# Tuning an antibody Fv against a bacterial FeoA domain protein

The target is a bacterial FeoA domain protein: MSLTDVQGGKRVRFVAVDGGRVLQGRLAALGLVPGAEIQVVQNEGRGPVILSVGSSRMALGRGMADKILVI

The starting Fv, with heavy chain (HC) and light chain (LC) each numbered sequentially: VH: EVQLVESGGGVVQPGGSLRLSCAASGFPFDEAFMHWVRQAPGKGLEWVSVIASFSDTTYYADSVKGRFSISRDDSKNSLYLQMNSLRTEDTALYYCAKMKFPPRVRGGRRRSTLAVWGQGTTVTVSS VL: QSVLTQPPSASGTPGQRVTISCSGSSSIIGGNGINWYQQLPGTAPKLLIYSNNKRPSGVPDRFSGSKSGTSASLAISGLQSEDEADYYCAAVDNSYRSVFGGGTKLTVL

Modelled complex:
Amino acid sequence: MSLTDVQGGKRVRFVAVDGGRVLQGRLAALGLVPGAEIQVVQNEGRGPVILSVGSSRMALGRGMADKILVI
Amino acid sequence: EVQLVESGGGVVQPGGSLRLSCAASGFPFDEAFMHWVRQAPGKGLEWVSVIASFSDTTYYADSVKGRFSISRDDSKNSLYLQMNSLRTEDTALYYCAKMKFPPRVRGGRRRSTLAVWGQGTTVTVSS
Amino acid sequence: QSVLTQPPSASGTPGQRVTISCSGSSSIIGGNGINWYQQLPGTAPKLLIYSNNKRPSGVPDRFSGSKSGTSASLAISGLQSEDEADYYCAAVDNSYRSVFGGGTKLTVL
Repeated sequence: MSLTDVQGGKRVRFVAVDGGRVLQGRLAALGLVPGAEIQVVQNEGRGPVILSVGSSRMALGRGMADKILVI
Repeated sequence: EVQLVESGGGVVQPGGSLRLSCAASGFPFDEAFMHWVRQAPGKGLEWVSVIASFSDTTYYADSVKGRFSISRDDSKNSLYLQMNSLRTEDTALYYCAKMKFPPRVRGGRRRSTLAVWGQGTTVTVSS
Repeated sequence: QSVLTQPPSASGTPGQRVTISCSGSSSIIGGNGINWYQQLPGTAPKLLIYSNNKRPSGVPDRFSGSKSGTSASLAISGLQSEDEADYYCAAVDNSYRSVFGGGTKLTVL
């Protein structure tokens, strides 16, 4: 599944990006590395997905969130 | 043109080991989730294992867990399956396959498929 | 497999429409989409239908897929002798594992 499939309030783990090495590198710089735990703070089915990785919060557009593959 | 070519099959005794290889070409191998799928003679398809892109994330069928190990070498565009403690029921044609993630269907969950398959390599486990 | 159930065989005559069913739980059928694979005798499987009803480039439009409730279907209209093959439905779970149905041997009479 991708981040856009994850209900708000759930925890998942980063597996991979559906994209190239440049995008993979950019996400790694934000703490989204293989095995990283992601707390999905808010996902209302539209608008950005709000998530927490470590102590950092971020908002991802749904197009980007859909490229983040989780378990 | 995407191509997958399996090799390393053979005849081995029960308890033996074999290492399968899959040579990939025509796509960015390091961006792909790669799978092994097997088919026993006269039987259906059985999923064996997957390895994710850019990582060591792997999953195995219960029937092979602890005995088989999937790996990849992105510098060589190669996928591997190390098979240990082989049993007669492991006799099969072994395929490698490339997973694709098509665009999301509106209102649906993220989709995936085994879009490209190799021709397979035969493993026979017999006394 | 018990997870996705297909009839073991199906048959038809040239020009007819044949359907092959694939039954499972509502979570599997309504989950991450159903894929269909064609395996001609002595060859590797080939992706025939993905995401329930989409055709890859090169697959004729006489092949179509659908789902409803706990069932998915592959339909082959205008049946041809070269359609004689084994057909597998499959789902991918949330751990990227592919689960195959038991397969259906289609005979063209």

All structures here are computer models, and every effect on binding is predicted from them rather than measured.

## Design 1

HC glutamate 31 goes to arginine and HC phenylalanine 33 to serine, both in CDR-H1. In the starting Fv, our first reference, Glu31 rests against target Gly20, while Phe33 covers target Val15, Ala16 and Leu69.

Predicted affinity decreases sharply, and both changes are dropped. The model finds no reliable binding arrangement. Serine is probably too small and polar for that hydrophobic strand surface, and arginine may be repelled by target Arg21, but the two effects can't be separated.

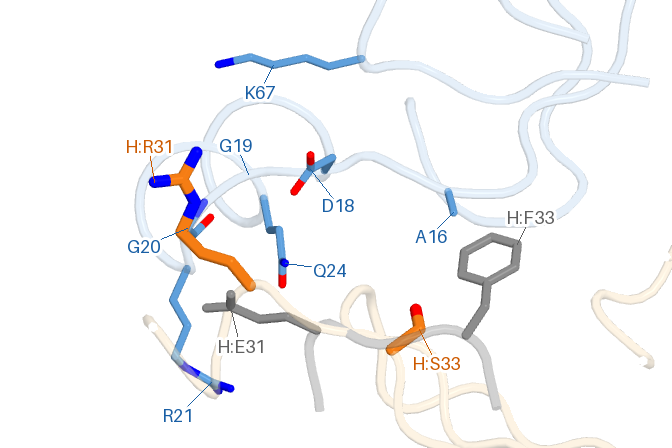
HC glutamate 31 to arginine and phenylalanine 33 to serine, with old side chains gray, new ones orange, and target residues including Ala16, Gly20 and Arg21 blue. Throughout, dashed lines are the polar contacts of just the one model drawn; the description keeps to bonds found in a majority of the models.

## Design 2

LC tyrosine 96 changes to lysine in CDR-L3. The tyrosine hydrogen bonds to the backbone of target Met1 and Val70 and leans on Val15.

This is predicted to be severely damaging, so the reference stands. No trustworthy complex emerges. Presumably a flexible, charged chain can't replace a rigid ring that both covers a valine and positions a hydroxyl.

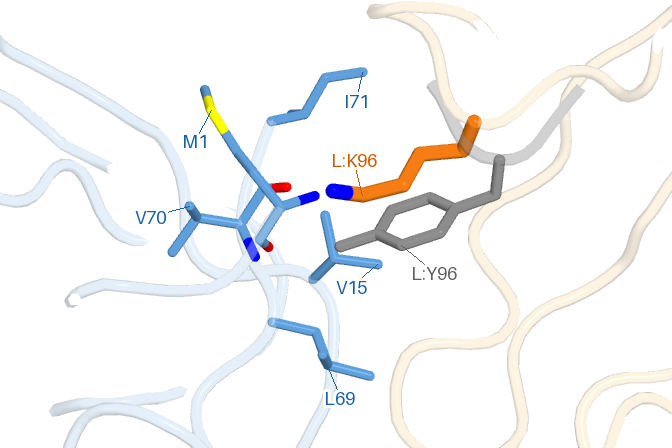
LC tyrosine 96 to lysine, overlaid on the reference pose beside target Met1, Val15 and Val70.

## Design 3

Here HC phenylalanine 33 goes to tyrosine and HC serine 53 to proline. Phe33 sits on target Val15, Ala16 and Leu69, and Ser53, in CDR-H2, only grazes the target strand from Val15 to Val17.

Predicted affinity decreases steeply, and neither change stays. The Fv can't be placed with confidence. A hydroxyl may be costly to bury on that nonpolar patch, or proline may distort CDR-H2.

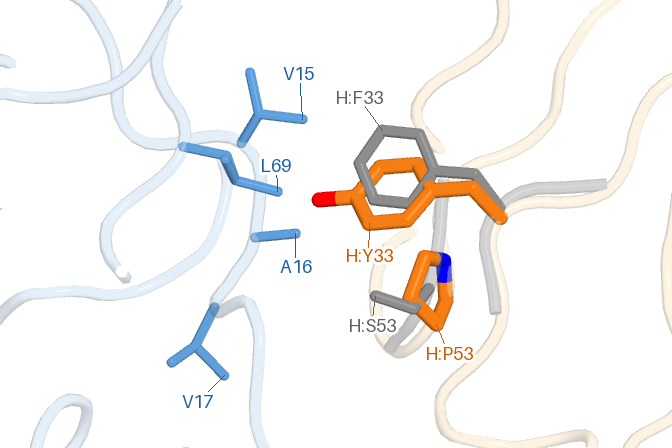
HC phenylalanine 33 to tyrosine and serine 53 to proline, overlaid on the reference pose near target Val15, Ala16, Val17 and Leu69.

## Design 4

HC alanine 32 changes to threonine. This CDR-H1 residue has no consistent contact with the target.

The change is predicted to be advantageous, and this design becomes the reference. Threonine makes no lasting contact either, so the contacts don't explain the gain. It might help support its neighbours, HC Glu31 and Phe33.

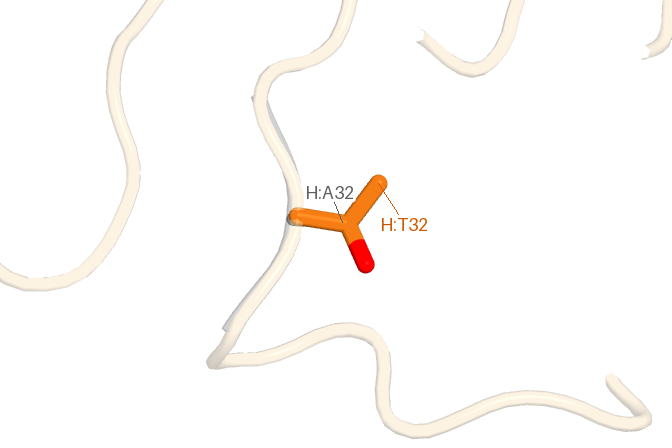
HC alanine 32 to threonine, with no target residue near enough to draw.

## Design 5

HC glutamate 31 goes to aspartate and LC asparagine 94 to tyrosine. Glu31 lies against target Gly20, while Asn94, in CDR-L3, skims target Met1, Val70 and Ile71.

Predicted affinity decreases, so design 4 remains the reference. Asp31 only brushes target Val17, Gly19 and Gly20, and Tyr94 hardly reaches Val70 and Ile71. The shorter acid may give up packing that the new ring doesn't repay.

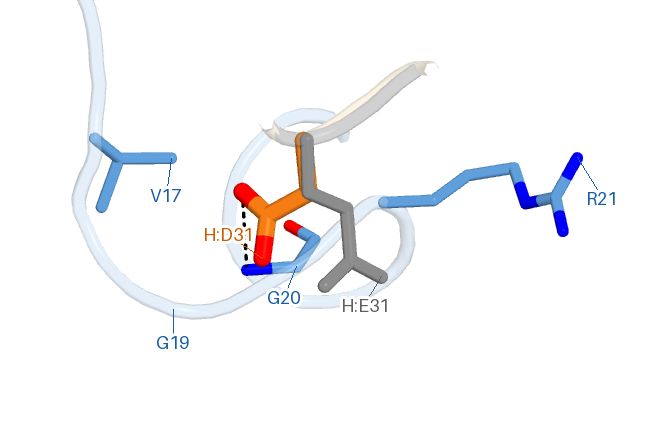
HC glutamate 31 to aspartate near target Val17, Gly19, Gly20 and Arg21.

## Design 6

The changes are HC phenylalanine 54 to tryptophan and HC arginine 110 to asparagine. Phe54, in CDR-H2, contacts target Val17 and Gln24. Arg110, in CDR-H3, forms a salt bridge with target Asp18, touches Ser2, and makes backbone-mediated hydrogen bonds with Asp5 and Asp66.

The pair is predicted to be very damaging and is discarded. The Fv shifts: Trp54 now meets target Arg13, Val15, Pro34, Gly35 and Ile71, and Asn110 bonds only to the backbone of target Met1. New contacts include a salt bridge from HC Asp56 to target Arg13, but HC Phe33 loses target Ala16 and Leu69. The larger ring, the lost charge or both could drive the move.

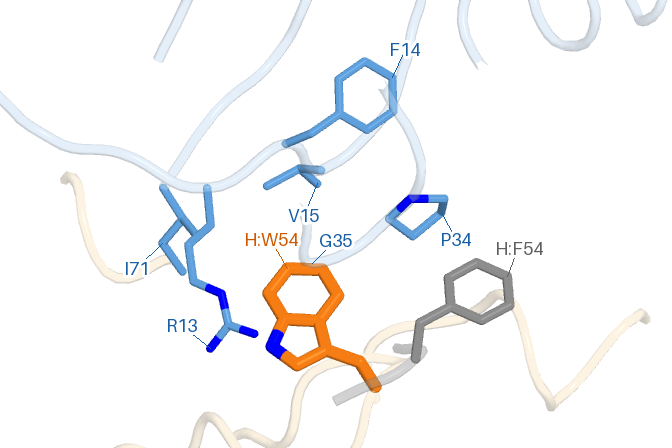
HC phenylalanine 54 to tryptophan, with the reference overlaid on the new pose, near target Arg13, Val15, Pro34 and Ile71.

## Design 7

LC serine 95 changes to aspartate in CDR-L3, where the serine makes glancing contact with target Ile71.

Modelled affinity decreases, and serine stays. Aspartate makes the same faint contact, so the cause isn't evident. One possibility is that an acid is unwelcome beside this hydrophobic, C-terminal residue.

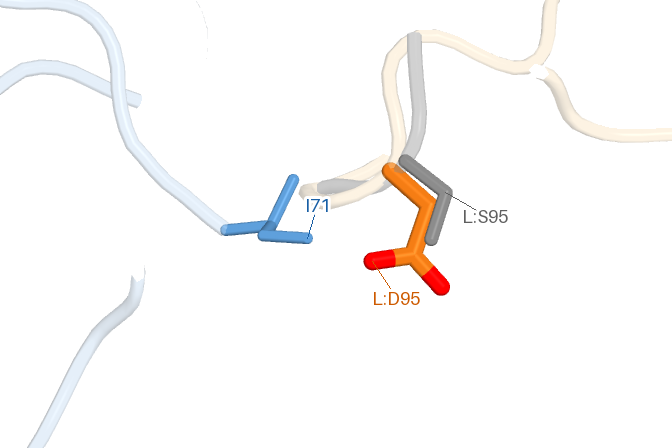
LC serine 95 to aspartate beside target Ile71.

## Design 8

HC phenylalanine 54 goes to tyrosine, together with HC arginine 110 to asparagine. The reference has Phe54 on target Val17 and Gln24, and Arg110 engaging target Ser2, Asp5, Asp18 and Asp66.

This is predicted to be damaging, and design 4 is still the reference. Tyr54 lies against target Phe14, Gln24 and Pro34. Asn110 holds no stable contact, and HC Arg109 lets go of target Asp5. A short, neutral side chain seems a poor partner for these aspartates, though this pair alone can't assign the loss.

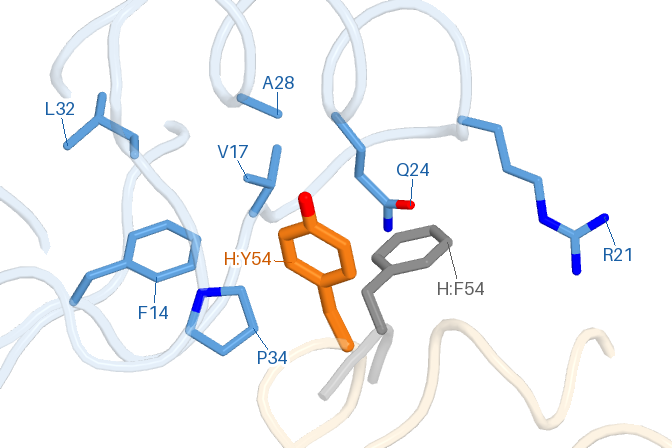
HC phenylalanine 54 to tyrosine among target Phe14, Val17, Gln24 and Pro34.

## Design 9

HC alanine 52 changes to valine and LC tyrosine 96 to phenylalanine. Ala52, in CDR-H2, just reaches target Val15. Tyr96 covers that valine and bonds to the backbone of target Met1 and Val70.

Predicted affinity decreases, so neither is kept. Val52 meets target Ala16 and Phe96 sits on target Val15 and Leu69, but both hydrogen bonds vanish and HC Phe33 loses Val15. The added packing, here and elsewhere, apparently can't offset the missing hydroxyl or possible crowding by valine.

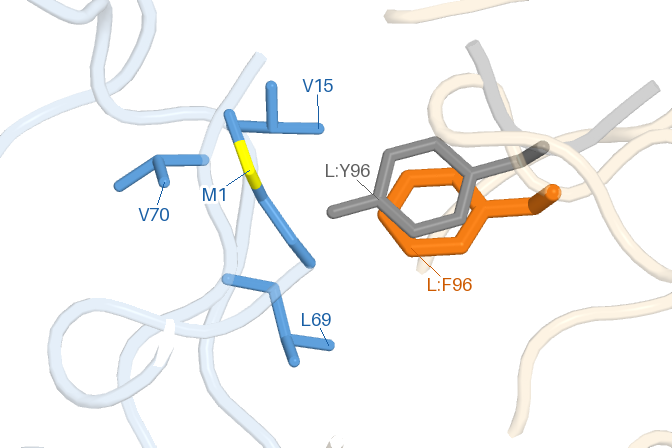
LC tyrosine 96 to phenylalanine near target Met1, Val15, Leu69 and Val70.

## Design 10

HC aspartate 30 goes to glutamate and HC threonine 57 to isoleucine. Asp30, in CDR-H1, forms a salt bridge with target Arg21, and Thr57, in CDR-H2, lightly touches target Val15.

Predicted affinity increases, and both changes join HC Thr32 in the reference. Glu30 preserves the salt bridge, while Ile57 settles against target Val15 and Pro34. Better hydrophobic coverage is a plausible reason, although the longer acid may contribute too.

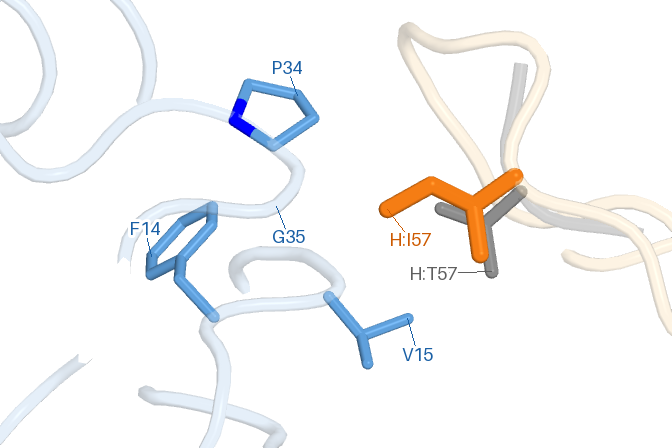
HC threonine 57 to isoleucine beside target Phe14, Val15, Pro34 and Gly35.

## Design 11

HC threonine 58 changes to serine and LC serine 95 to glycine. Thr58, in CDR-H2, has no persistent target contact, and Ser95 grazes target Ile71.

The combination is predicted to be advantageous and becomes the reference. Contacts at both positions are unchanged and offer no explanation. Glycine might let CDR-L3 relax around LC Tyr96, but either change could be responsible.

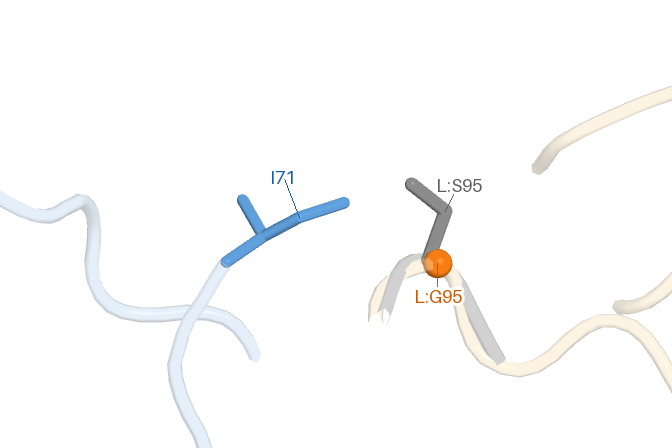
LC serine 95 to glycine beside target Ile71.

## Design 12

HC phenylalanine 33 goes to aspartate and HC phenylalanine 54 to tyrosine. Phe33 covers target Val15, Ala16 and Leu69, and in this reference Phe54 contacts target Val17, Gly20, Arg21 and Gln24.

Predicted affinity decreases greatly, and the pair is dropped. The model yields no dependable pose. Burying a charge on the hydrophobic patch is the likely problem.

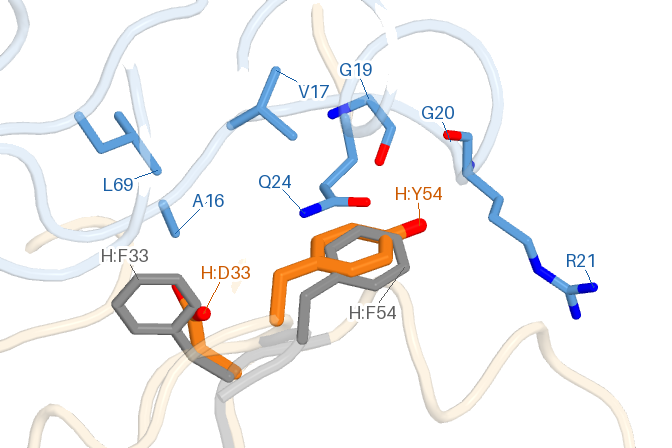
HC phenylalanine 33 to aspartate and phenylalanine 54 to tyrosine, overlaid on the reference pose near target Ala16, Val17, Gln24 and Leu69.

## Design 13

HC phenylalanine 54 changes to tyrosine alone, at the ring facing target Val17, Gly20, Arg21 and Gln24.

It is predicted to be tolerated, with about the same affinity, so design 11 stays the reference. Tyr54 keeps those contacts and adds hydrogen bonds to the backbone of target Gly19 and Arg21, which perhaps only repay the cost of stripping water from the hydroxyl. This points to HC Asp33 as the problem in design 12 and, less directly, to HC Asn110 in design 8.

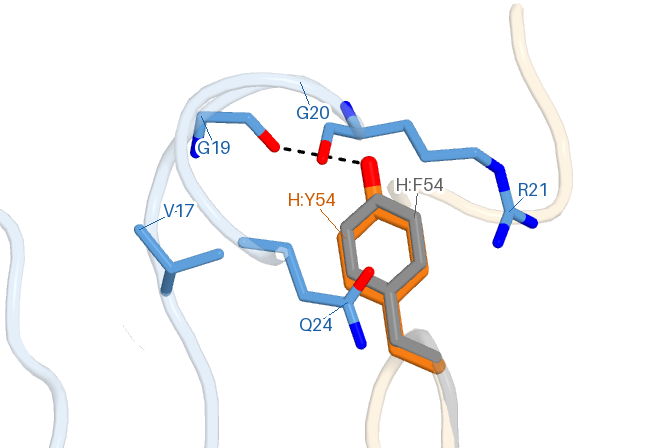
HC phenylalanine 54 to tyrosine near target Val17, Gly19, Arg21 and Gln24.

## Design 14

HC tyrosine 59 goes to phenylalanine and HC phenylalanine 101 to tyrosine. Tyr59, in CDR-H2, rests on target Ile71, and Phe101, in CDR-H3, on target Leu69.

The swap is predicted to be damaging and isn't carried forward. Both rings keep their partners, and LC Tyr96 even gains target Ile71, so the contacts don't account for it. The hydroxyl may be useful at 59 or costly at 101.

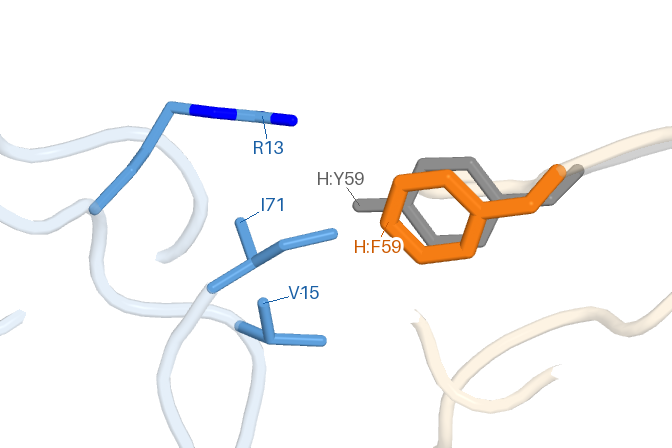
HC tyrosine 59 to phenylalanine near target Arg13, Val15 and Ile71.

## Design 15

HC phenylalanine 54 changes to isoleucine and HC phenylalanine 101 to leucine. The first ring contacts target Val17, Gly20, Arg21 and Gln24, and the second target Leu69.

Predicted affinity decreases sharply, leaving the reference in place. Ile54 touches target Ala16, Val17 and Gln24 but misses Gly20 and Arg21, while Leu101 retains Leu69. Nearby contacts rearrange, with HC Ser55 gaining target Val15 and HC Ile57 losing target Pro34. Hydrophobicity alone seems insufficient, and one or both sites probably need a broad, flat ring.

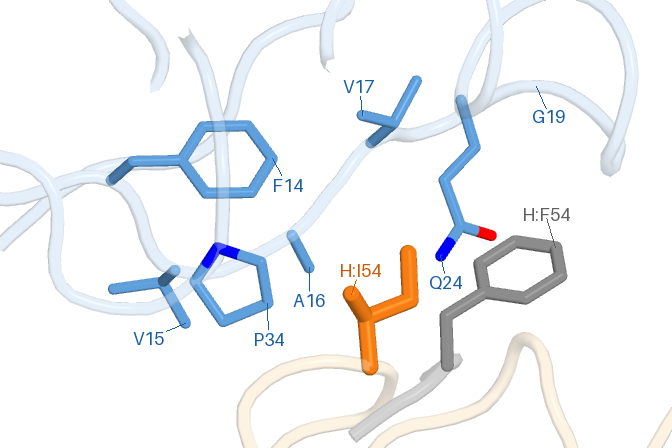
HC phenylalanine 54 to isoleucine near target Ala16, Val17, Gln24 and Pro34.

## What this target wants

Design 11 is the best overall, with predicted affinity far above the start. It carries HC Glu30, Thr32, Ile57 and Ser58, plus LC Gly95.

Its sequence is: VH: EVQLVESGGGVVQPGGSLRLSCAASGFPFEETFMHWVRQAPGKGLEWVSVIASFSDISYYADSVKGRFSISRDDSKNSLYLQMNSLRTEDTALYYCAKMKFPPRVRGGRRRSTLAVWGQGTTVTVSS VL: QSVLTQPPSASGTPGQRVTISCSGSSSIIGGNGINWYQQLPGTAPKLLIYSNNKRPSGVPDRFSGSKSGTSASLAISGLQSEDEADYYCAAVDNGYRSVFGGGTKLTVL

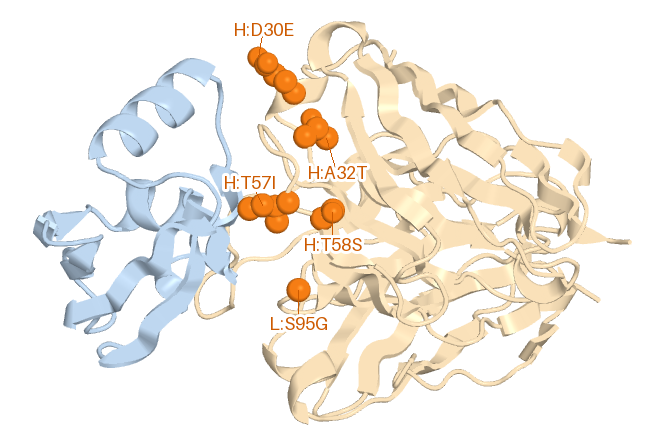
The final complex, with the target pale blue, the binder pale orange and side chains that differ from the start as orange spheres.

The predictions favor hydrophobic cover for the target's strands: HC Phe33 over Val15, Ala16 and Leu69, HC Phe101 on Leu69, HC Tyr59 on Ile71, and probably HC Ile57 between Val15 and the loop residue Pro34. HC 54 accepts phenylalanine or tyrosine, while LC 96 appears to need tyrosine's ring and its backbone-binding hydroxyl.

They also favor matched charges, with an acid at HC 30 facing target Arg21, and HC Arg104 and Arg110 sharing target Asp5, Asp18 and Asp66.

They argue against lysine at LC 96 and aspartate at LC 95. On the less certain evidence of paired changes, they also disfavor added polarity at HC 33, tryptophan at HC 54, aliphatic replacements for the rings at HC 54 and 101, and losing the positive charge at HC 110.